Designing a minibinder against a fungal rhodanese domain

The surface this binder covers is mostly helical, with exposed leucines set among charged side chains and loops at the edges. It belongs to a rhodanese domain-containing protein from Mucoromycotina. All structures and outcomes here come from a computational model, and none has been verified by measurement.

Target sequence: MSSFTAPLVHDTEIIQLLKNKTKVPKKDYVIIDVRDHDFAGGNIPGAVNVPSRYFLEDVQKLIEDYKDVPQVYFHCALSQARGPKAARIYKESRHLQGIKSDQQVSVLQGGFEQWYLKHRNDPSLIENHDPDALKGLLFEHGIEE

The starting binder, 84 residues long: QKEEDRFEEIRLFLYRLIQYLKKAKFSSRQRKQIIKFIKKFAENIEKAEENGEEIDDETIEEKIEILLRIILDQQFLQREDEDQ

Here is the predicted structure of the unmutated complex.
Amino acid sequence: MSSFTAPLVHDTEIIQLLKNKTKVPKKDYVIIDVRDHDFAGGNIPGAVNVPSRYFLEDVQKLIEDYKDVPQVYFHCALSQARGPKAARIYKESRHLQGIKSDQQVSVLQGGFEQWYLKHRNDPSLIENHDPDALKGLLFEHGIEE
Amino acid sequence: QKEEDRFEEIRLFLYRLIQYLKKAKFSSRQRKQIIKFIKKFAENIEKAEENGEEIDDETIEEKIEILLRIILDQQFLQREDEDQ
């Protein structure tokens, strides 16, 4: 595994941050949701949507805006391709520029889809929720609502 | 002498990469970011040449691989049917 591959982390790590009132989004942690066409229906609270199709346009701004944030989490719908590649571009871009950082950069395992399947009934864990937009996901997993 | 040839090989590679970027399907902002990385790399090479420093082949190869991977990863991310 290359040093630029961001490790996968479980949802529990992010939930602890979201429920800890002393942790401030974009100061203590930031969640970068790189979904594009599939962003509709809801997101993790406080997540910043940076569509993967345009990621390289925005990567420098992310590095600059969040340079003092100790924990950065990337994810997409499944966290199998878009999230990991975006996280890698972010880490590689810093390296090419000679930016040294102890910032923790990781990828949410399972992406938004697993997050939604597990946490959809907790309103503190879903922002901008539109259940109609996500009915297809539930149907694919044999869940009727 | 041989270091001069090495510097010219690197410059030729960067020139070819820039020509590729003109043909590749990137937005002007994406192209600008990639060119910024290329310029920073070229500046470091010029400084090494001016100072008579030797170029560490492993470091150069690593940076080239990273630059190419960023380009290829972004091209992958631009496809509409990307895996999630």

The binder's second and third helices lie across the target's Ser52 to Glu57 stretch and its Ala81 to Gln97 stretch. Each variant is made from the incumbent, the best design so far, and compared with it. Mutations are always in the binder, and the residues they contact are the target's.

1. Gln74, in helix 3, hydrogen-bonds to the target backbone at Ser52, Arg53 and Leu56, while Glu80, in the tail, grazes His37 and Arg53. Would Q74R with E80K make the binder better? Result: probably not; it looks far worse. The model finds no convincing complex. Arginine may fit poorly against that backbone, and both mutations add positive charge near the target's Arg53.

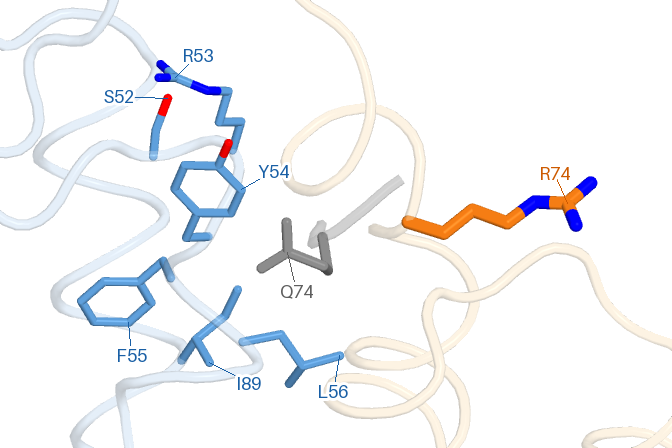
Q74R beside the target's Ser52 to Leu56, with the old side chain gray, the new one orange and target residues blue. Each close-up shows one of several predicted models, with close polar atoms joined by dashes; the discussion ignores those that don't recur across predictions.

2. Ser27, in a loop, hydrogen-bonds to the target's Glu57, and Arg29, in helix 2, bonds to that residue's backbone and forms a salt bridge with it. Is S27T with R29K expected to enhance or reduce affinity? Result: expected to enhance it, making this the incumbent. Thr27 keeps the hydrogen bond and also touches Tyr54, while Lys29 merely rests against Glu57. Threonine's extra methyl group may more than repay the lost bonds, though the mutations are not tested separately.

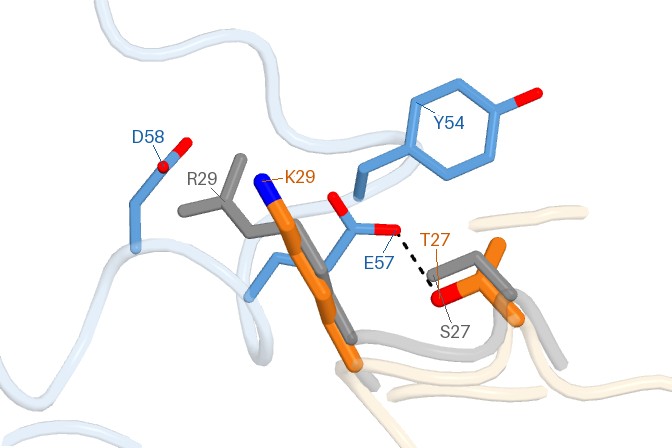
S27T and R29K near the target's Tyr54, Glu57 and Asp58.

3. Gln74 now bonds to the target backbone at Arg53 and Leu56, and the tail's Asp83 has no lasting contact. How do Q74Y and D83T affect recognition of the target? Result: predicted recognition suffers badly. No reliable binding mode emerges. The tyrosine is the likelier cause, since its rigid ring cannot mimic glutamine's amide.

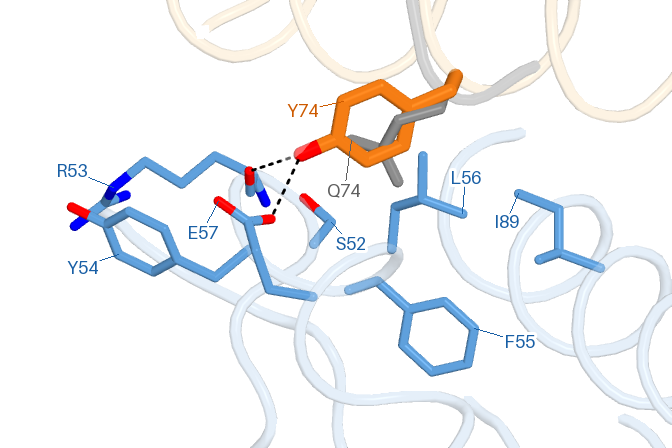
Q74Y against the target's Ser52 to Glu57.

4. Phe37, in helix 2, covers the target's Ser93, Leu96 and Gln97. Gln78, in helix 3, bonds to Arg53 through its own backbone, and the tail's Glu82 brushes Arg82. Weaker or stronger with F37E, Q78N and E82N? Result: weaker, the model predicts. Glu37 loses hold of the target and Asn78 only skims Arg53, although Asn82 settles against Arg82. Uncovering the hydrophobic Leu96 is a plausible cost.

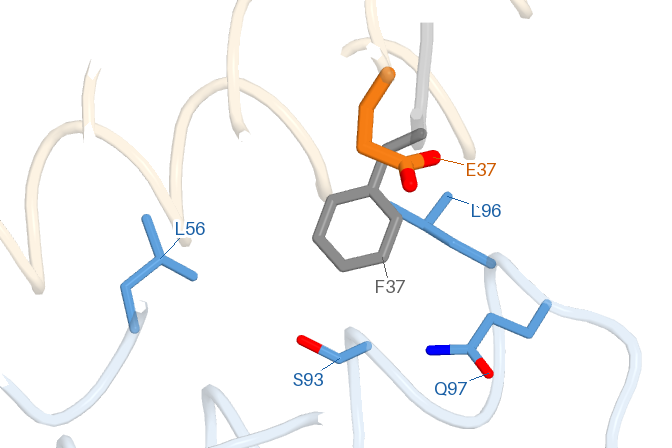
F37E opposite the target's Ser93, Leu96 and Gln97.

5. Leu77, in helix 3, sits among the target's Ser52, Arg82 and Lys85. Does L77M improve affinity when joined by Q78N, at the Arg53 contact, and D83Q, in the free tail? Result: no, predicted affinity is steady. Met77 retains Ser52 and Arg82, while Asn78 and Gln83 touch the target only lightly. Methionine seems an adequate hydrophobic substitute.

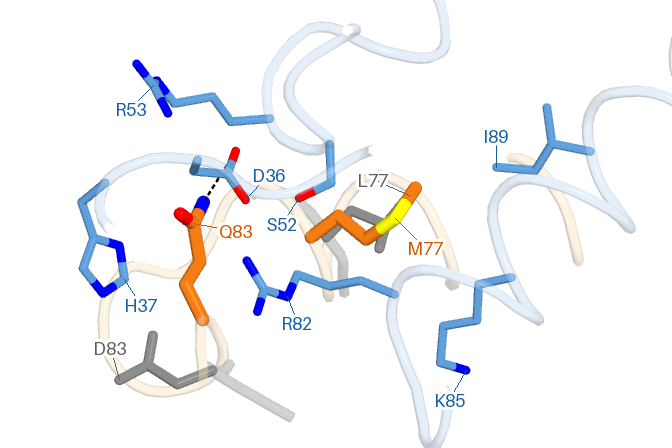
L77M and D83Q with the target's His37, Ser52, Arg82 and Lys85.

6. Glu62, in helix 3, just reaches the target's Phe4 and His95, and Leu77 leans on Ser52, Arg82 and Lys85. Would E62Q with L77N make a better binder? Result: probably not; it looks much worse. The model cannot place the binder with confidence. Short, polar asparagine may be a poor partner for the carbon stems of the target's arginine and lysine, though E62Q could contribute.

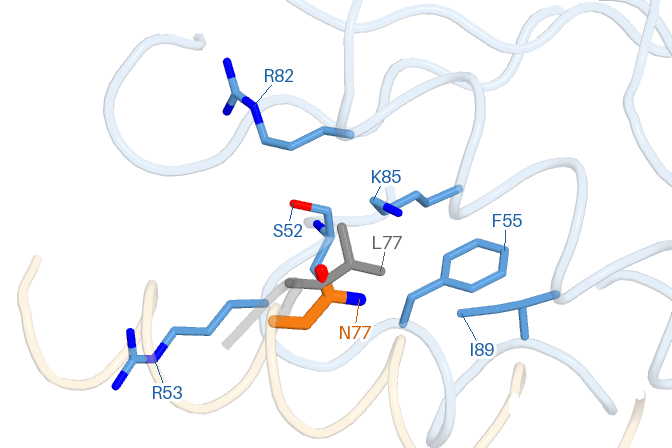
L77N, laid onto the earlier design's pose, near the target's Ser52, Arg82 and Lys85.

7. In helix 2, Gln30 touches the target's Leu56 and Glu57, and Ile34 touches Leu56; Gln78 still holds Arg53. Should Q30E, I34L and Q78N together raise or lower affinity? Result: they are expected to raise it, and this becomes the incumbent. Glu30 lies against Tyr54 and Leu56, Leu34 keeps Leu56, and Asn78 bonds to Tyr54's backbone. The binder's Gln74 also meets Tyr54, and trades its Arg53 backbone bond for bonds to Ser52 and Phe55. A closer fit around Tyr54 may explain the gain, but no single mutation can claim it.

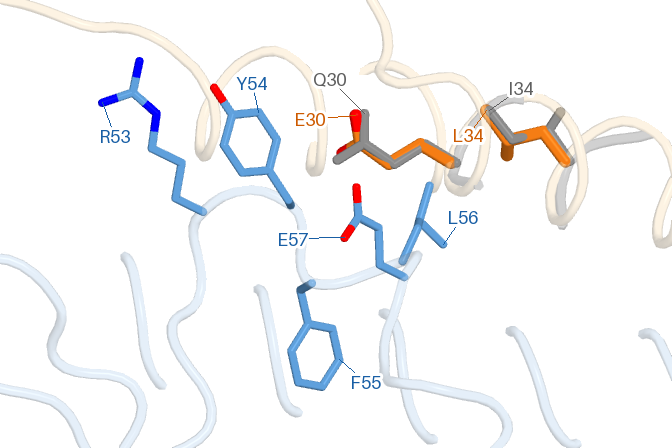
Q30E and I34L beside the target's Tyr54, Leu56 and Glu57.

8. Leu17, in helix 1, is off the interface, Phe37 covers the target's Leu96 patch, and Glu62 grazes Phe4 and His95. What do L17F, F37E and E62Q do to recognition? Result: it falls sharply in the model. None of the new side chains stays in contact with the target. Losing the ring at 37 is the clearest suspect, although Phe17 could disturb the binder's own fold.

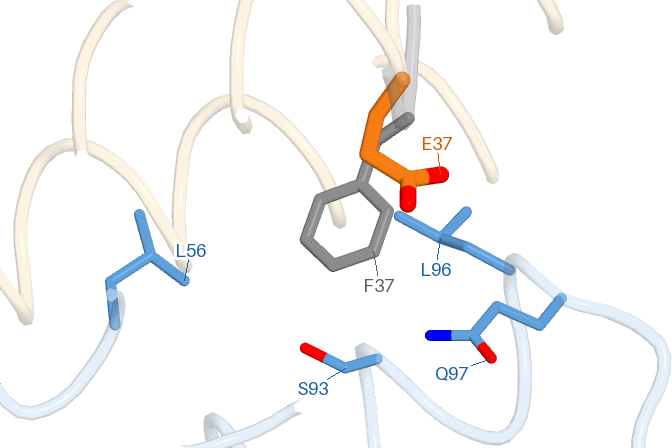
F37E with the target's Leu56, Ser93, Leu96 and Gln97.

9. Gln33, in helix 2, brushes the target's Leu56 and Gln60, while Leu77 meets Ser52, Arg82 and Lys85. Weaker or stronger with Q33I and L77M? Result: neither, by prediction. Ile33 rests on Leu56, and Met77 adds Ala86 to leucine's partners. The binder's Glu30 also comes close to the like-charged Glu57, which might offset the extra packing.

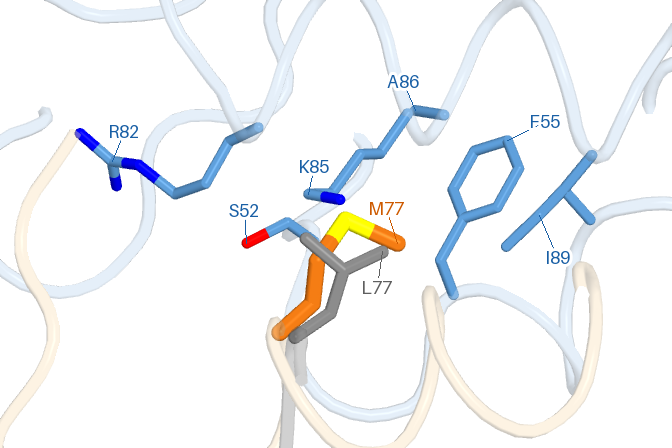
L77M among the target's Ser52, Arg82, Lys85 and Ala86.

10. Leu34 touches the target's Leu56, Gln74 bonds to the backbone at Ser52, Phe55 and Leu56, and Glu80 now has a salt bridge with Arg53. Do L34E, Q74L and E80H improve affinity? Result: no, predicted affinity drops steeply. No dependable complex forms in the model. Each mutation could hurt: Glu34 puts charge at a hydrophobic contact, Leu74's side chain cannot hydrogen-bond, and His80 lacks the negative charge.

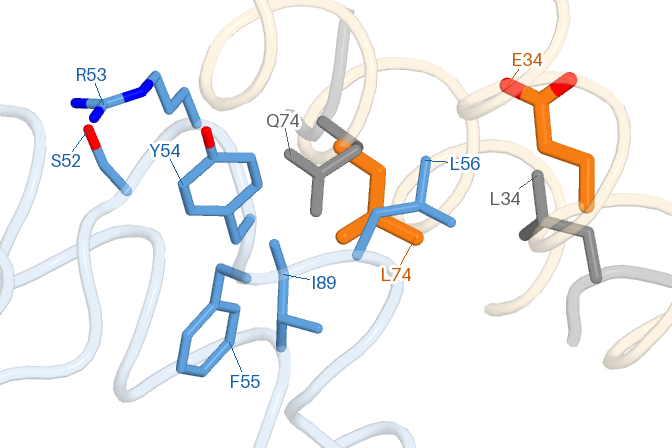
Q74L and L34E around the target's Ser52 to Leu56.

11. Phe37 lies over the target's Ser93, Leu96 and Gln97, and Leu77 beside Ser52, Arg82 and Lys85. Would F37E plus L77M improve the binder? Result: probably not; it looks far worse. Met77 keeps leucine's partners, but Glu37 disengages, and the binder's Lys63 and Glu80 let go of Leu96 and Arg53 respectively. Since other variants tolerate L77M, the evidence points to F37E.

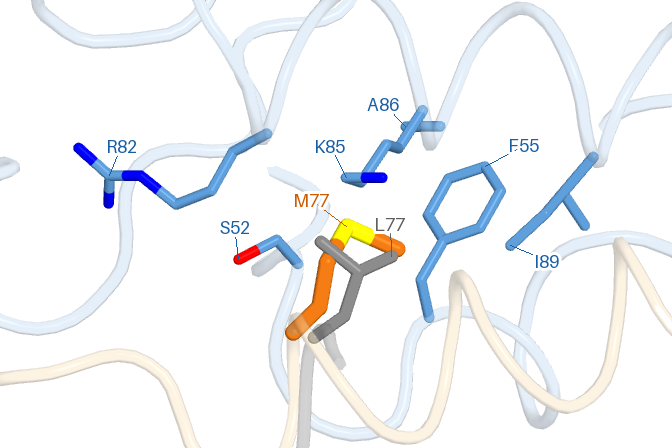
L77M beside the target's Ser52, Arg82 and Lys85.

12. Leu77 has the same partners, and Asp83 has no steady one. Is L77M with D83Q expected to enhance or reduce affinity? Result: expected to do neither. Met77 reproduces leucine's contacts and Gln83 stays free, consistent with a conservative swap and a loose tail.

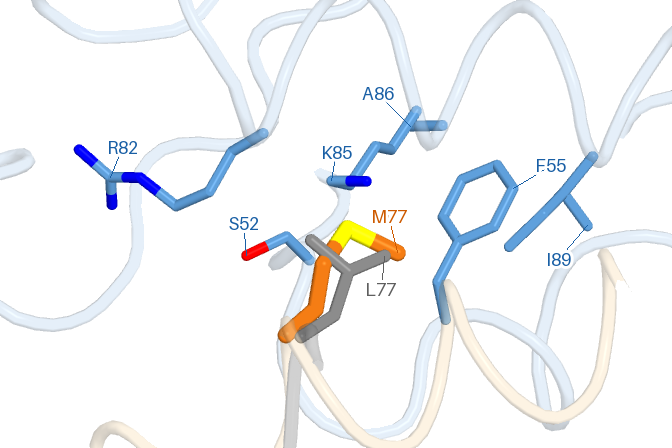
L77M with the target's Ser52, Phe55, Arg82 and Lys85.

13. In helix 3, Ile66 nestles among the target's Phe4, Glu92, His95 and Leu96, Leu67 touches Leu96, and Gln74 grips the backbone around Phe55. How does recognition respond to I66K, L67N and Q74E? Result: it is predicted to suffer greatly. The binder's placement becomes uncertain. Polar residues probably suit the Leu96 patch poorly, and glutamate lacks the amide hydrogens that glutamine can donate to backbone carbonyls.

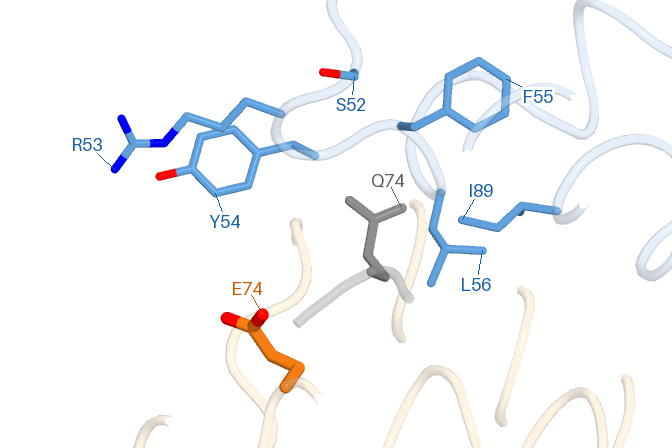
Q74E, superimposed on the earlier design's pose, by the target's Ser52 to Leu56.

14. Phe37 covers the target's Leu96 patch, and Leu77 fills the space by Ser52, Arg82 and Lys85. Weaker or stronger with F37A and L77F? Result: much weaker, according to the model. It offers no trustworthy pose. Alanine may leave a gap at one site while phenylalanine crowds the other, and either could be responsible.

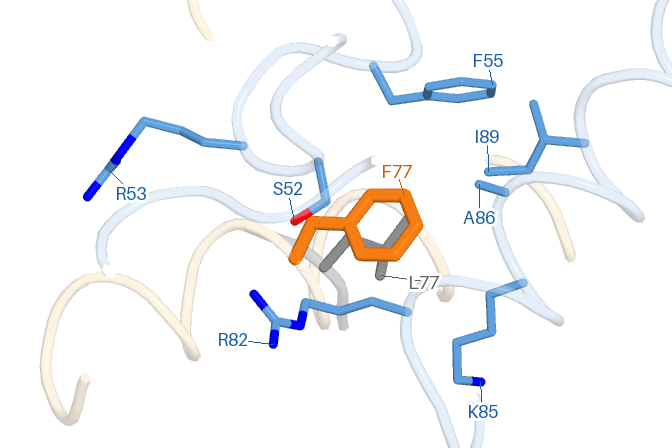
L77F near the target's Ser52, Arg82, Lys85 and Ala86.

15. Phe37 and Ile66 share the target's Leu96, while Gln74 bonds to the backbone around Phe55. Does affinity improve with F37E, I66V and Q74Y? Result: no, computed affinity plunges. The complex is again unresolved. F37E and Q74Y have each appeared in poor variants already, so this says little about the smaller valine.

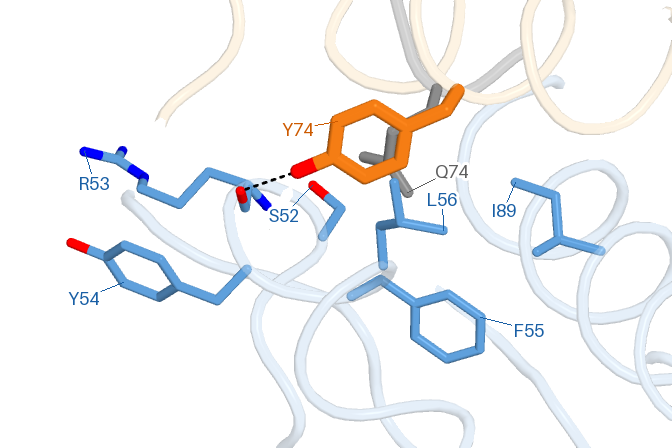
Q74Y alongside the target's Tyr54, Phe55 and Leu56.

16. Leu77 touches the target's Ser52, Arg82 and Lys85, and Glu82 now has no stable partner. Would L77M and E82N make the binder better? Result: probably not; it looks unchanged. Met77 also reaches Ala86, and Asn82's backbone bonds to the target's Arg82. The binder's Glu80 loses its salt bridge with Arg53, so gains and losses may cancel.

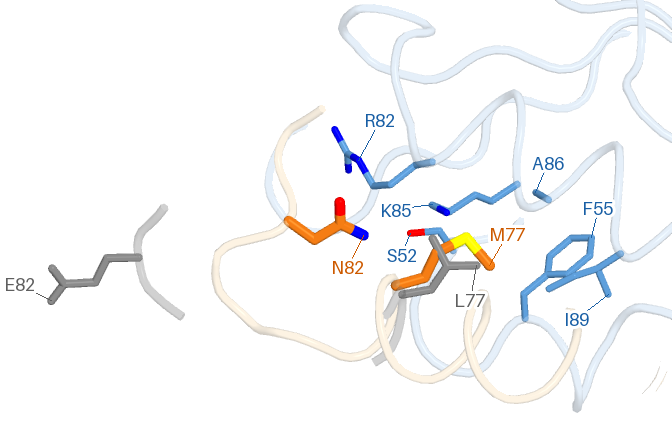
L77M and E82N with the target's Arg82, Lys85 and Ala86.

17. Glu30 lies against the target's Tyr54 and Leu56, and Leu34 against Leu56. Should E30A with L34V raise or lower affinity? Result: it is expected to lower it greatly. Both smaller residues still touch Leu56, but Ala30 misses Tyr54, and the binder's Gln74 loses Tyr54 and Phe55, bonding to Arg53's backbone instead. This partly reverses the arrangement in variant 7, suggesting that side-chain length here supports the fit around Tyr54.

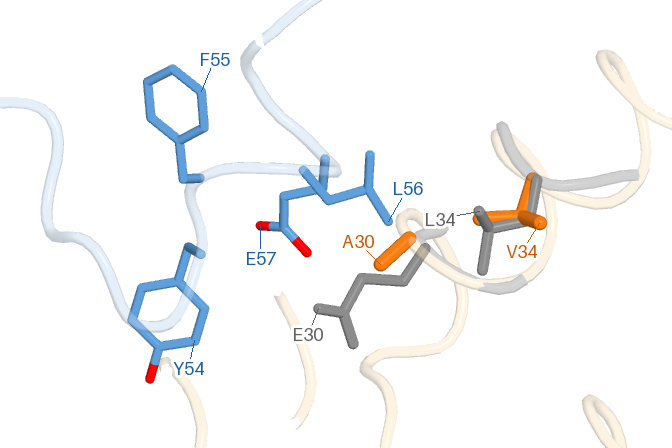
E30A and L34V facing the target's Tyr54 to Glu57.

18. Asp5, in helix 1, and Phe41, in helix 2, are off the interface, while Phe76, in helix 3, rests on the target's Ala81 and Lys85. What do D5E, F41L and F76D mean for recognition? Result: it looks essentially the same in the model. Glu5 and Leu41 stay clear of the target. Asp76 forms a salt bridge with Lys85 as the binder's Asp73 loses its own, and Asp83 pairs with Arg82. Charge pairing seems able to replace ring packing at this basic edge.

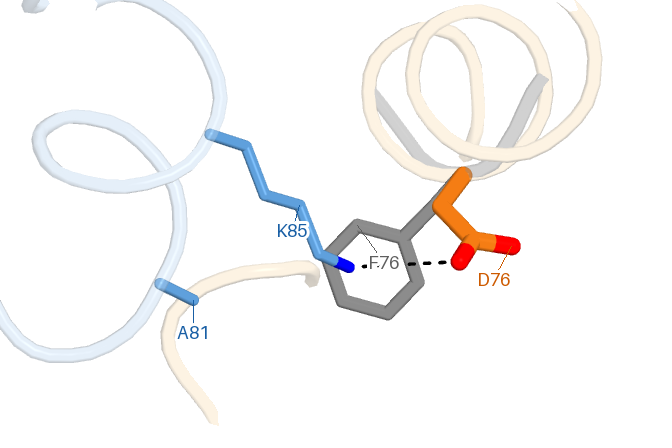
F76D next to the target's Ala81 and Lys85.

19. Neither Lys47, in helix 2, nor Asp83 keeps a contact with the target. Weaker or stronger with K47R and D83Q? Result: neither, the model suggests. Arg47 remains off the interface, and Gln83 hydrogen-bonds to the target's His37. A bond from a presumably mobile tail may be worth little.

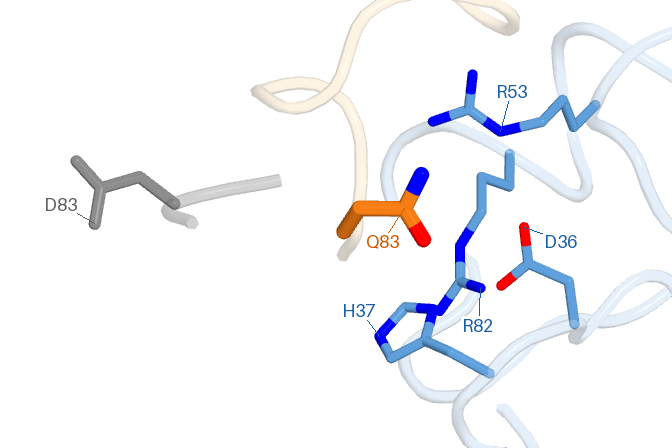
D83Q near the target's Asp36, His37 and Arg82, with the old binder laid onto the new pose.

The best design overall is variant 7, which carries S27T, R29K, Q30E, I34L and Q78N. It is predicted to bind far better than the starting design, and its interface is modelled with confidence.

Final sequence: QKEEDRFEEIRLFLYRLIQYLKKAKFTSKERKQLIKFIKKFAENIEKAEENGEEIDDETIEEKIEILLRIILDQQFLNREDEDQ

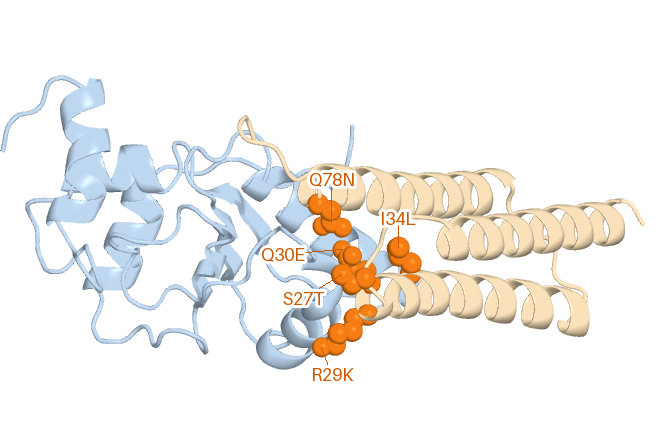
The final complex, with the target pale blue, the binder pale orange and the side chains that differ from the start as orange spheres.

What does this target want? The predictions favor glutamine at binder position 74, bonding to the target backbone at Ser52, Phe55 and Leu56. Every variant replacing it fares far worse, though always alongside other mutations. Around the target's Tyr54 to Glu57, they favor Thr27, Lys29, Glu30, Leu34 and Asn78 as a set.

The target's Leu96 calls for hydrophobic cover, most clearly from Phe37 and probably from Ile66 and Leu67. Position 77 suits leucine or methionine. Charged partners complete the modelled interface, with the binder's Arg69 pairing with Glu92, Asp73 with Lys85 and Arg88, and Glu80 with Arg53, though their individual worth is untested. Position 76 appears to accept phenylalanine or aspartate, and extra contacts from 82 and 83 bring no evident gain.

The predictions argue against replacing Gln74, putting an acid at 37 or shortening 30 and 34 together, and more tentatively against asparagine or phenylalanine at 77.